# Side-chain replacements in a minibinder against a DUF6382 domain-containing protein

The site on this DUF6382 domain-containing protein mixes aromatic and aliphatic side chains with acidic and basic ones. A binder must cover the nonpolar surface while leaving nearby charges either paired or exposed to water. The binder examined here is a helical minibinder of 64 residues.

Target sequence: MWENKEFRIRLEENSMKDFEKIMLTSGECSIFIPMGFIREGSGEYGSYNCSGFAPLNSYRIERTEDALYILENVLLILKRSVEYFIDPSKVKITNETVFYNKDTGQVKIAYVPLLKEEMNLKKNLVKFIGQLKSEIRDDKENYLVEAAKYIYFHNYYLREMINKVGVLKRQVYTEENAGKS

Starting binder sequence: GKELVEKLKKNADELIKIIKAGKMDEKGERVFDEVRRLLEEVLGENPKIGIALIKEFLRVIREN

All structures are computed, and every judgment of binding rests on a prediction for the interface, not a measurement. Each round modifies the best design so far and is compared with it.

## Helix 2 and the target's two phenylalanines

Round 1 makes the replacement R36Q. Binder R36 lies against target F19 and F85, forms a salt bridge with E20, hydrogen-bonds to the F85 backbone and sits near the like-charged K90. For this variant, predicted affinity stays about level, and the starting design is retained. Glutamine keeps the F19 contact and the backbone hydrogen bond, suggesting that the salt bridge is dispensable.

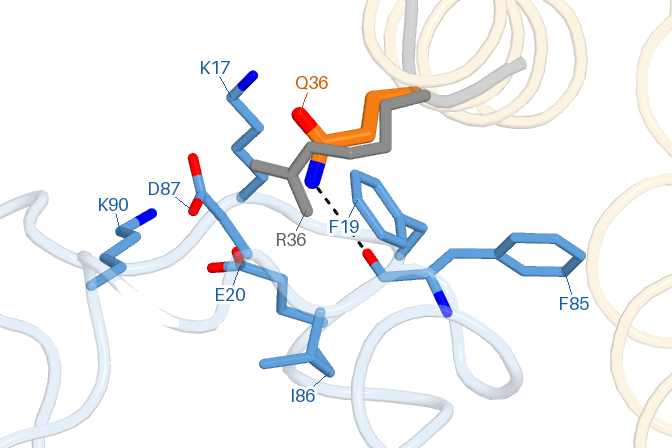
R36Q, with the old side chain in gray, the new one in orange and target residues, including F19, E20 and F85, in blue. Dashes in these pictures mark polar contacts in a single prediction; the text goes by what most predictions agree on, which may be fewer bonds.

Round 2 tests E40F, one turn along helix 2, where the glutamate rests against target K17 and F19. Owing to this replacement, the modelled complex weakens greatly. The binder cannot be placed with confidence, so no contacts are available to explain the loss.

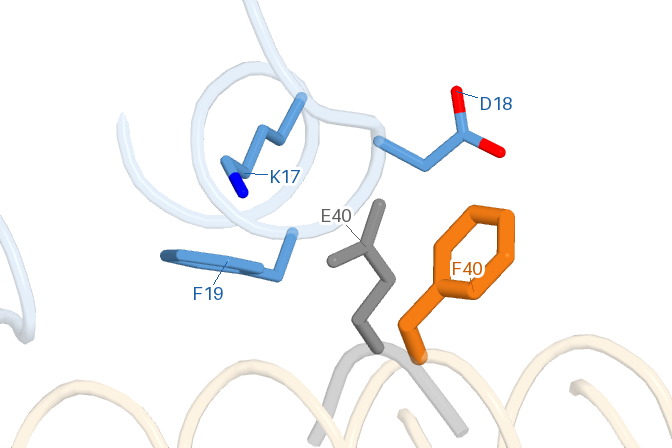
E40F beside target K17, D18 and F19.

Round 3 introduces R36Y, removing the arginine that links target E20 and the F85 backbone. Relative to the best design so far, the predicted association is much weaker. Tyrosine touches target F19 and hydrogen-bonds to E20 and K90, but these new bonds apparently cannot make up for losing both the packing and the backbone bond at F85.

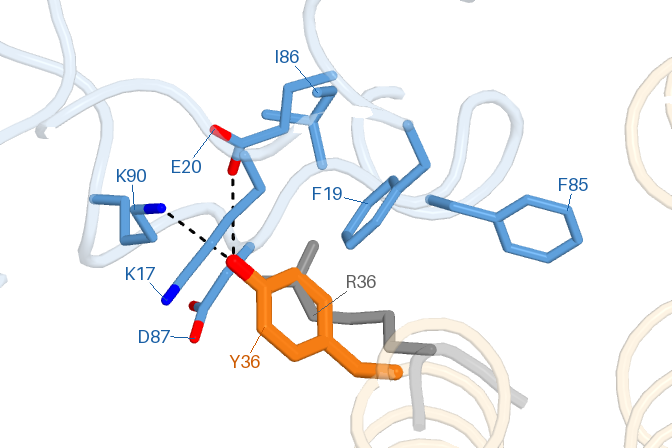
R36Y among target F19, E20, F85 and K90.

Round 4 places a short, branched side chain at the same F85-contacting position with R36V. Predicted binding worsens. Valine touches target K17 and F19 but not F85, while binder I61 gains target Y84 and binder I54 loses target M23. A likely cause is that valine, unlike arginine or glutamine, has no side-chain donor for the backbone hydrogen bond.

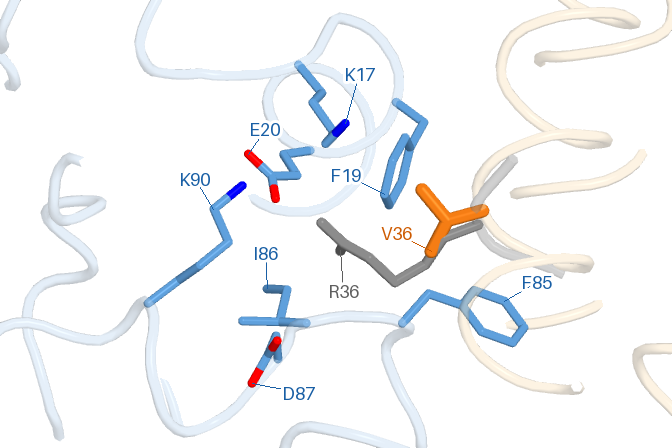
R36V with target K17, F19, E20 and F85.

Round 5 combines D25I, at a loop residue that grazes target Y157, with R36L, at the arginine bonded to target E20 and F85. For this variant, computed affinity falls sharply. I25 finds no stable partner, and L36 meets target F19 and F85 without a hydrogen bond. Binder L15, G22 and L43 also lose their respective contacts with target F85, R159 and D18. The result fits a need for a donor at position 36, although neither replacement is tested alone.

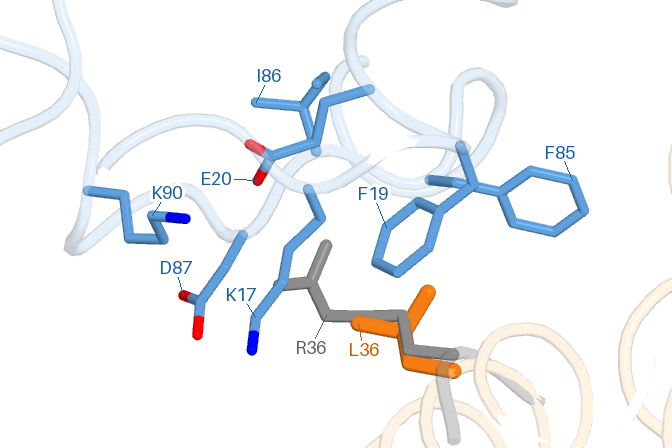
R36L with target F19, E20 and F85.

## The nonpolar face of helices 2 and 3

Round 6 tests L39Y, at a helix 2 leucine that touches target F19 and F85. With this replacement, the complex is predicted to weaken. Tyrosine has the same two partners, so the contacts do not explain the decline; its larger, more polar side chain may simply fit less well.

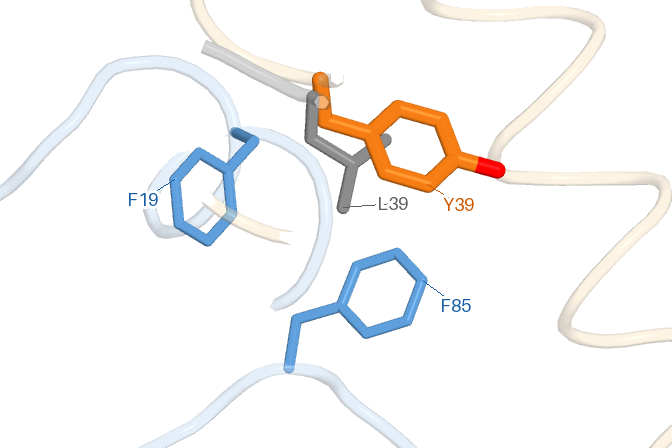
L39Y next to target F19 and F85.

Round 7 moves to helix 3 with I54W, where isoleucine lies against target F19, I22 and M23. The replacement greatly weakens the modelled association. Tryptophan keeps M23 but exchanges the other partners for target S26, E28 and F85. Binder L58 loses target M23, and contacts with target D18 and R159 also disappear, suggesting that the bulky ring shifts the binder on the site.

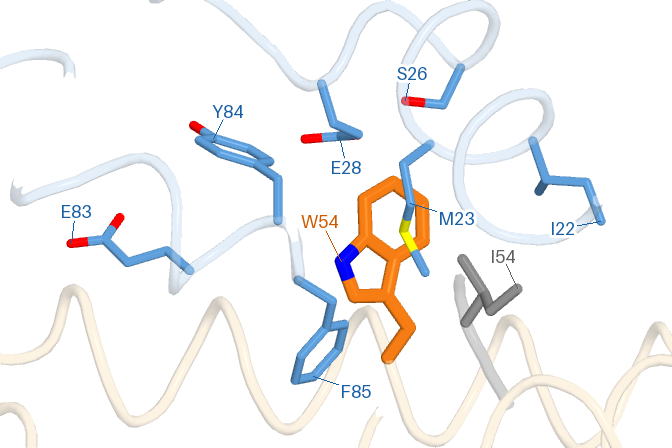
I54W among target I22, M23, S26, E28 and F85.

Round 8 shortens a helix 2 side chain with L43V; the leucine touches target D18, F19 and I22. Predicted binding improves, and L43V is carried forward. Valine retains F19 and I22, while the backbone hydrogen bond from binder G22 to target R159 is lost. No added contact accounts for the gain, though a smaller nonpolar group may sit more comfortably here.

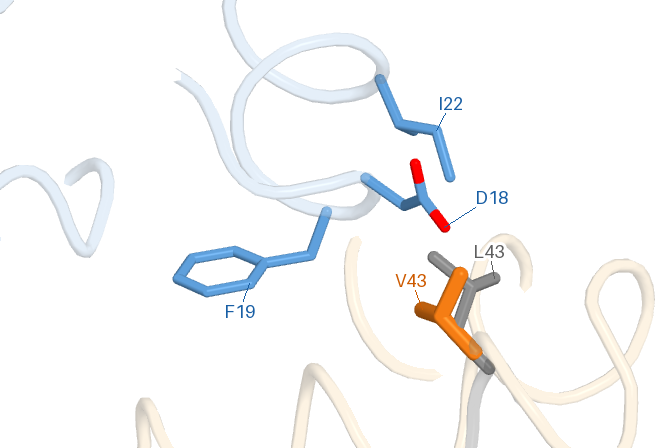
L43V beside target D18, F19 and I22.

## The first turns of helix 2 and the preceding loop

Round 9 pairs E29M with F32E. Binder E29 only brushes target Y157, whereas F32 covers target V82, F85, I86 and D87. For the double variant, expected affinity drops steeply. M29 settles against Y157, but E32 keeps only V82, and binder R36 loses its salt bridge to target E20. Placing a carboxylate beside nonpolar surface and the acidic D87 is a plausible cause, although E29M may contribute.

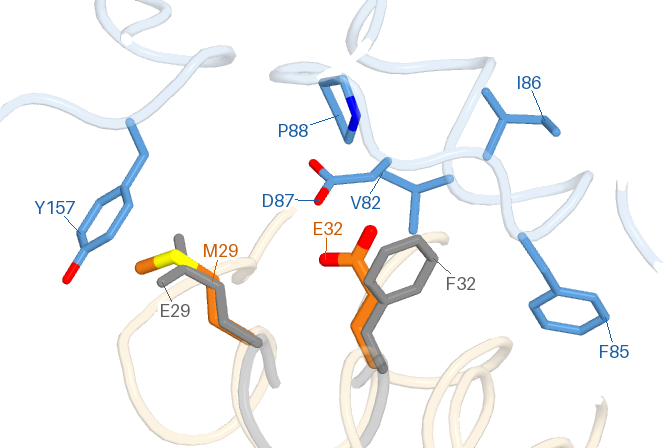
F32E and E29M with target V82, F85, I86, D87 and Y157.

Round 10 tests F32A alone, taking the same ring away from target V82, F85, I86 and D87. The modelled complex remains about as stable as before, and the replacement is not kept. Alanine scarcely reaches V82, and the salt bridge to target E20 again disappears. New contacts may compensate: binder E29 meets target Y157, R36 meets target D87, and R62 bonds to the backbone of target E28. Loss of the ring alone therefore seems insufficient to explain round 9.

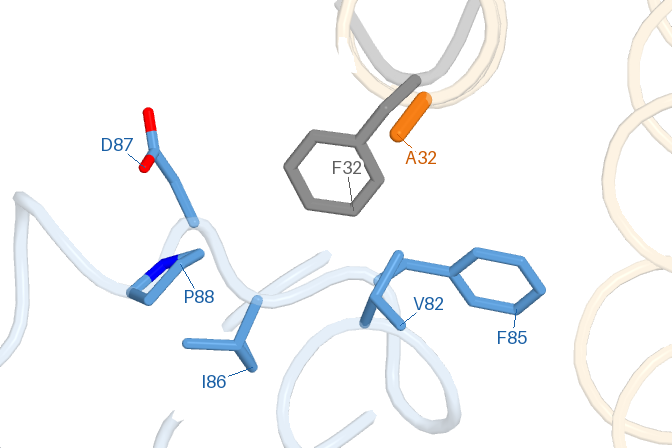
F32A with target V82, F85, I86 and D87.

Round 11 makes R36F, at the arginine that touches target F19 and bonds to E20 and the F85 backbone. Relative to the best design so far, the predicted association weakens severely. No reliable bound arrangement emerges, so the cause is uncertain, but phenylalanine cannot supply the hydrogen bond that arginine and glutamine share.

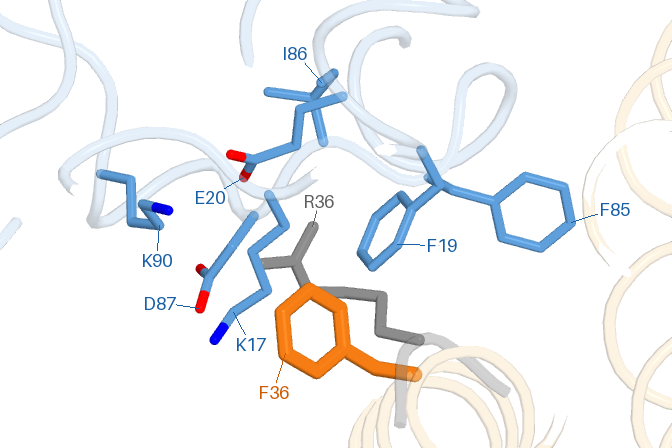
R36F near target F19, E20, F85 and K90.

Round 12 introduces G22D in the loop after helix 1, where glycine makes only marginal contact with target R159. Computed binding improves, and G22D joins L43V in the best design so far. The aspartate forms a salt bridge with target K79, and the backbone of binder M24 gains a hydrogen bond to R159. An acidic group probably suits this basic patch and helps anchor the loop.

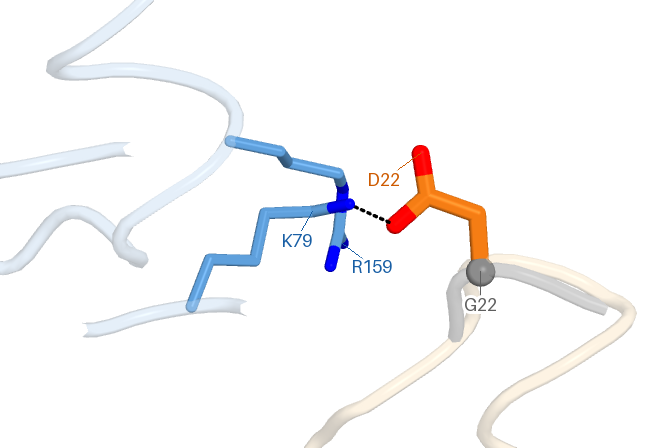
G22D with target K79 and R159.

## The later turns of helix 2

Round 13 tests E40D. In the current design, E40 touches target K17, D18 and F19 and hydrogen-bonds to the backbone of the last two, close to the negative charge of D18. Predicted affinity is essentially unchanged, and E40 stays. Aspartate lacks those hydrogen bonds but still touches K17 and F19, forms a salt bridge with K17 and avoids D18, in what appears to be an even trade.

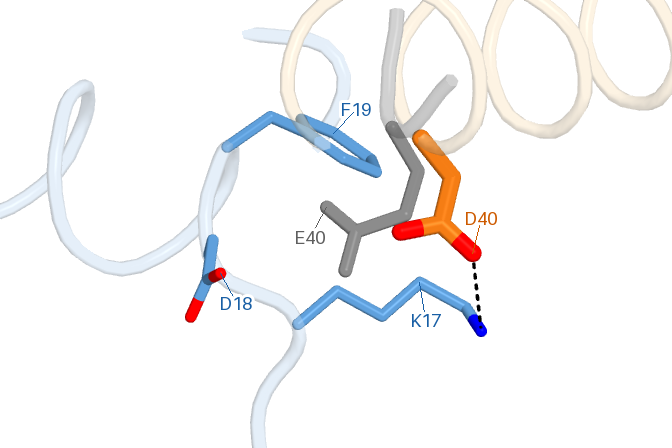
E40D beside target K17, D18 and F19.

Round 14 adds a charge with V43E, where the valine now contacts target D18, F19 and I22. Owing to this replacement, the predicted complex weakens. Glutamate bonds to the F19 backbone, but it leaves I22 and approaches the acidic D18. Among other shifts, the bond between binder M24 and target R159 is lost. Charge repulsion and reduced nonpolar contact probably outweigh the new bond.

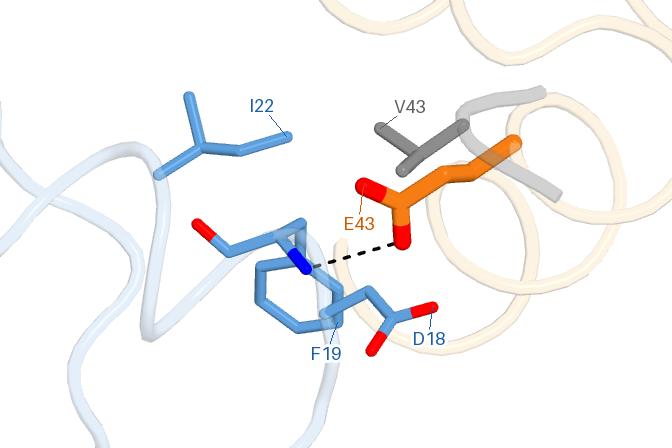
V43E with target D18, F19 and I22.

## Helix 3 and the surface around target D87

Round 15 makes L58K, at a helix 3 leucine lying against target M23, E28 and Y84. The replacement leaves the computed association about the same and is not adopted. Lysine keeps all three partners and adds a salt bridge with E28. Its aliphatic stem likely stands in for leucine, while the cost of partly burying its charge may cancel the benefit of pairing it.

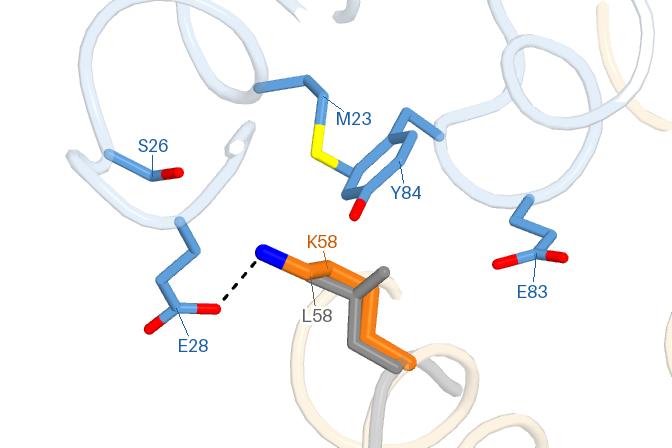
L58K among target M23, E28 and Y84.

Round 16 combines D33F and I54M. Binder D33, on helix 2, sits near the like charge of target D87, and I54 at this stage touches only target M23. Predicted binding improves, and both replacements are kept. F33 rests against D87, while M54 reaches target F19, I22, M23 and F85. Contacts also shift elsewhere: binder E40, for example, gains a salt bridge to target K17 and loses its bond to the D18 backbone. Relief of repulsion and broader nonpolar packing are both plausible causes, and their shares cannot be separated.

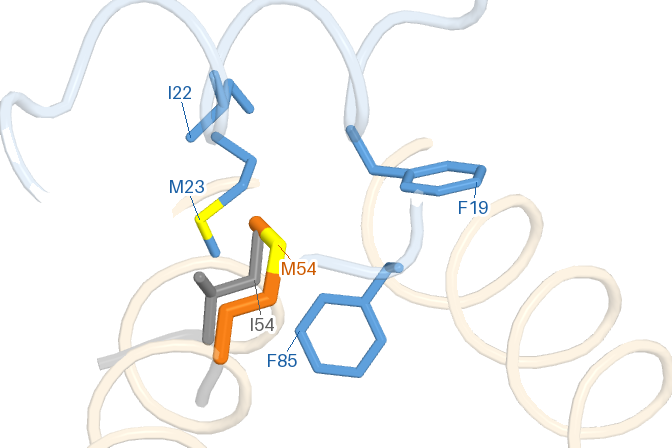
I54M among target F19, I22, M23 and F85.

## The whole interface

The best design overall carries G22D, D33F, L43V and I54M. It is predicted to bind far better than the starting design, and its interface is modelled with confidence.

Final binder sequence: GKELVEKLKKNADELIKIIKADKMDEKGERVFFEVRRLLEEVVGENPKIGIALMKEFLRVIREN

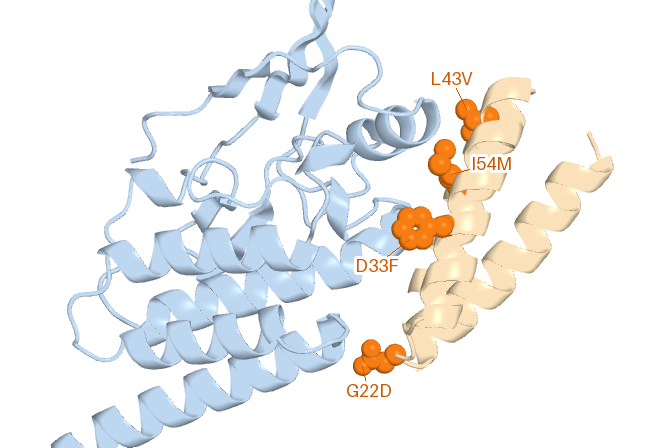
The final complex, with the target in pale blue, the binder in pale orange and side chains that differ from the start as orange spheres.

The predictions favor moderately sized nonpolar side chains over target F19, I22, M23 and F85: leucine at binder position 39, valine at 43 and methionine at 54, the last tested only together with phenylalanine at 33. At position 36 they favor a flexible donor, arginine or glutamine, that reaches the backbone of target F85. Around this center, they favor aspartate at 22 facing target K79 and R159, and accept either acidic residue at 40. Position 32 tolerates alanine, and position 58 tolerates lysine.

The same predictions argue against aromatic replacements at binder positions 36, 39, 40 and 54, valine at 36 and glutamate at 43. Leucine at 36 and acidic side chains near target D87 also look unfavorable, although that evidence comes only from paired replacements.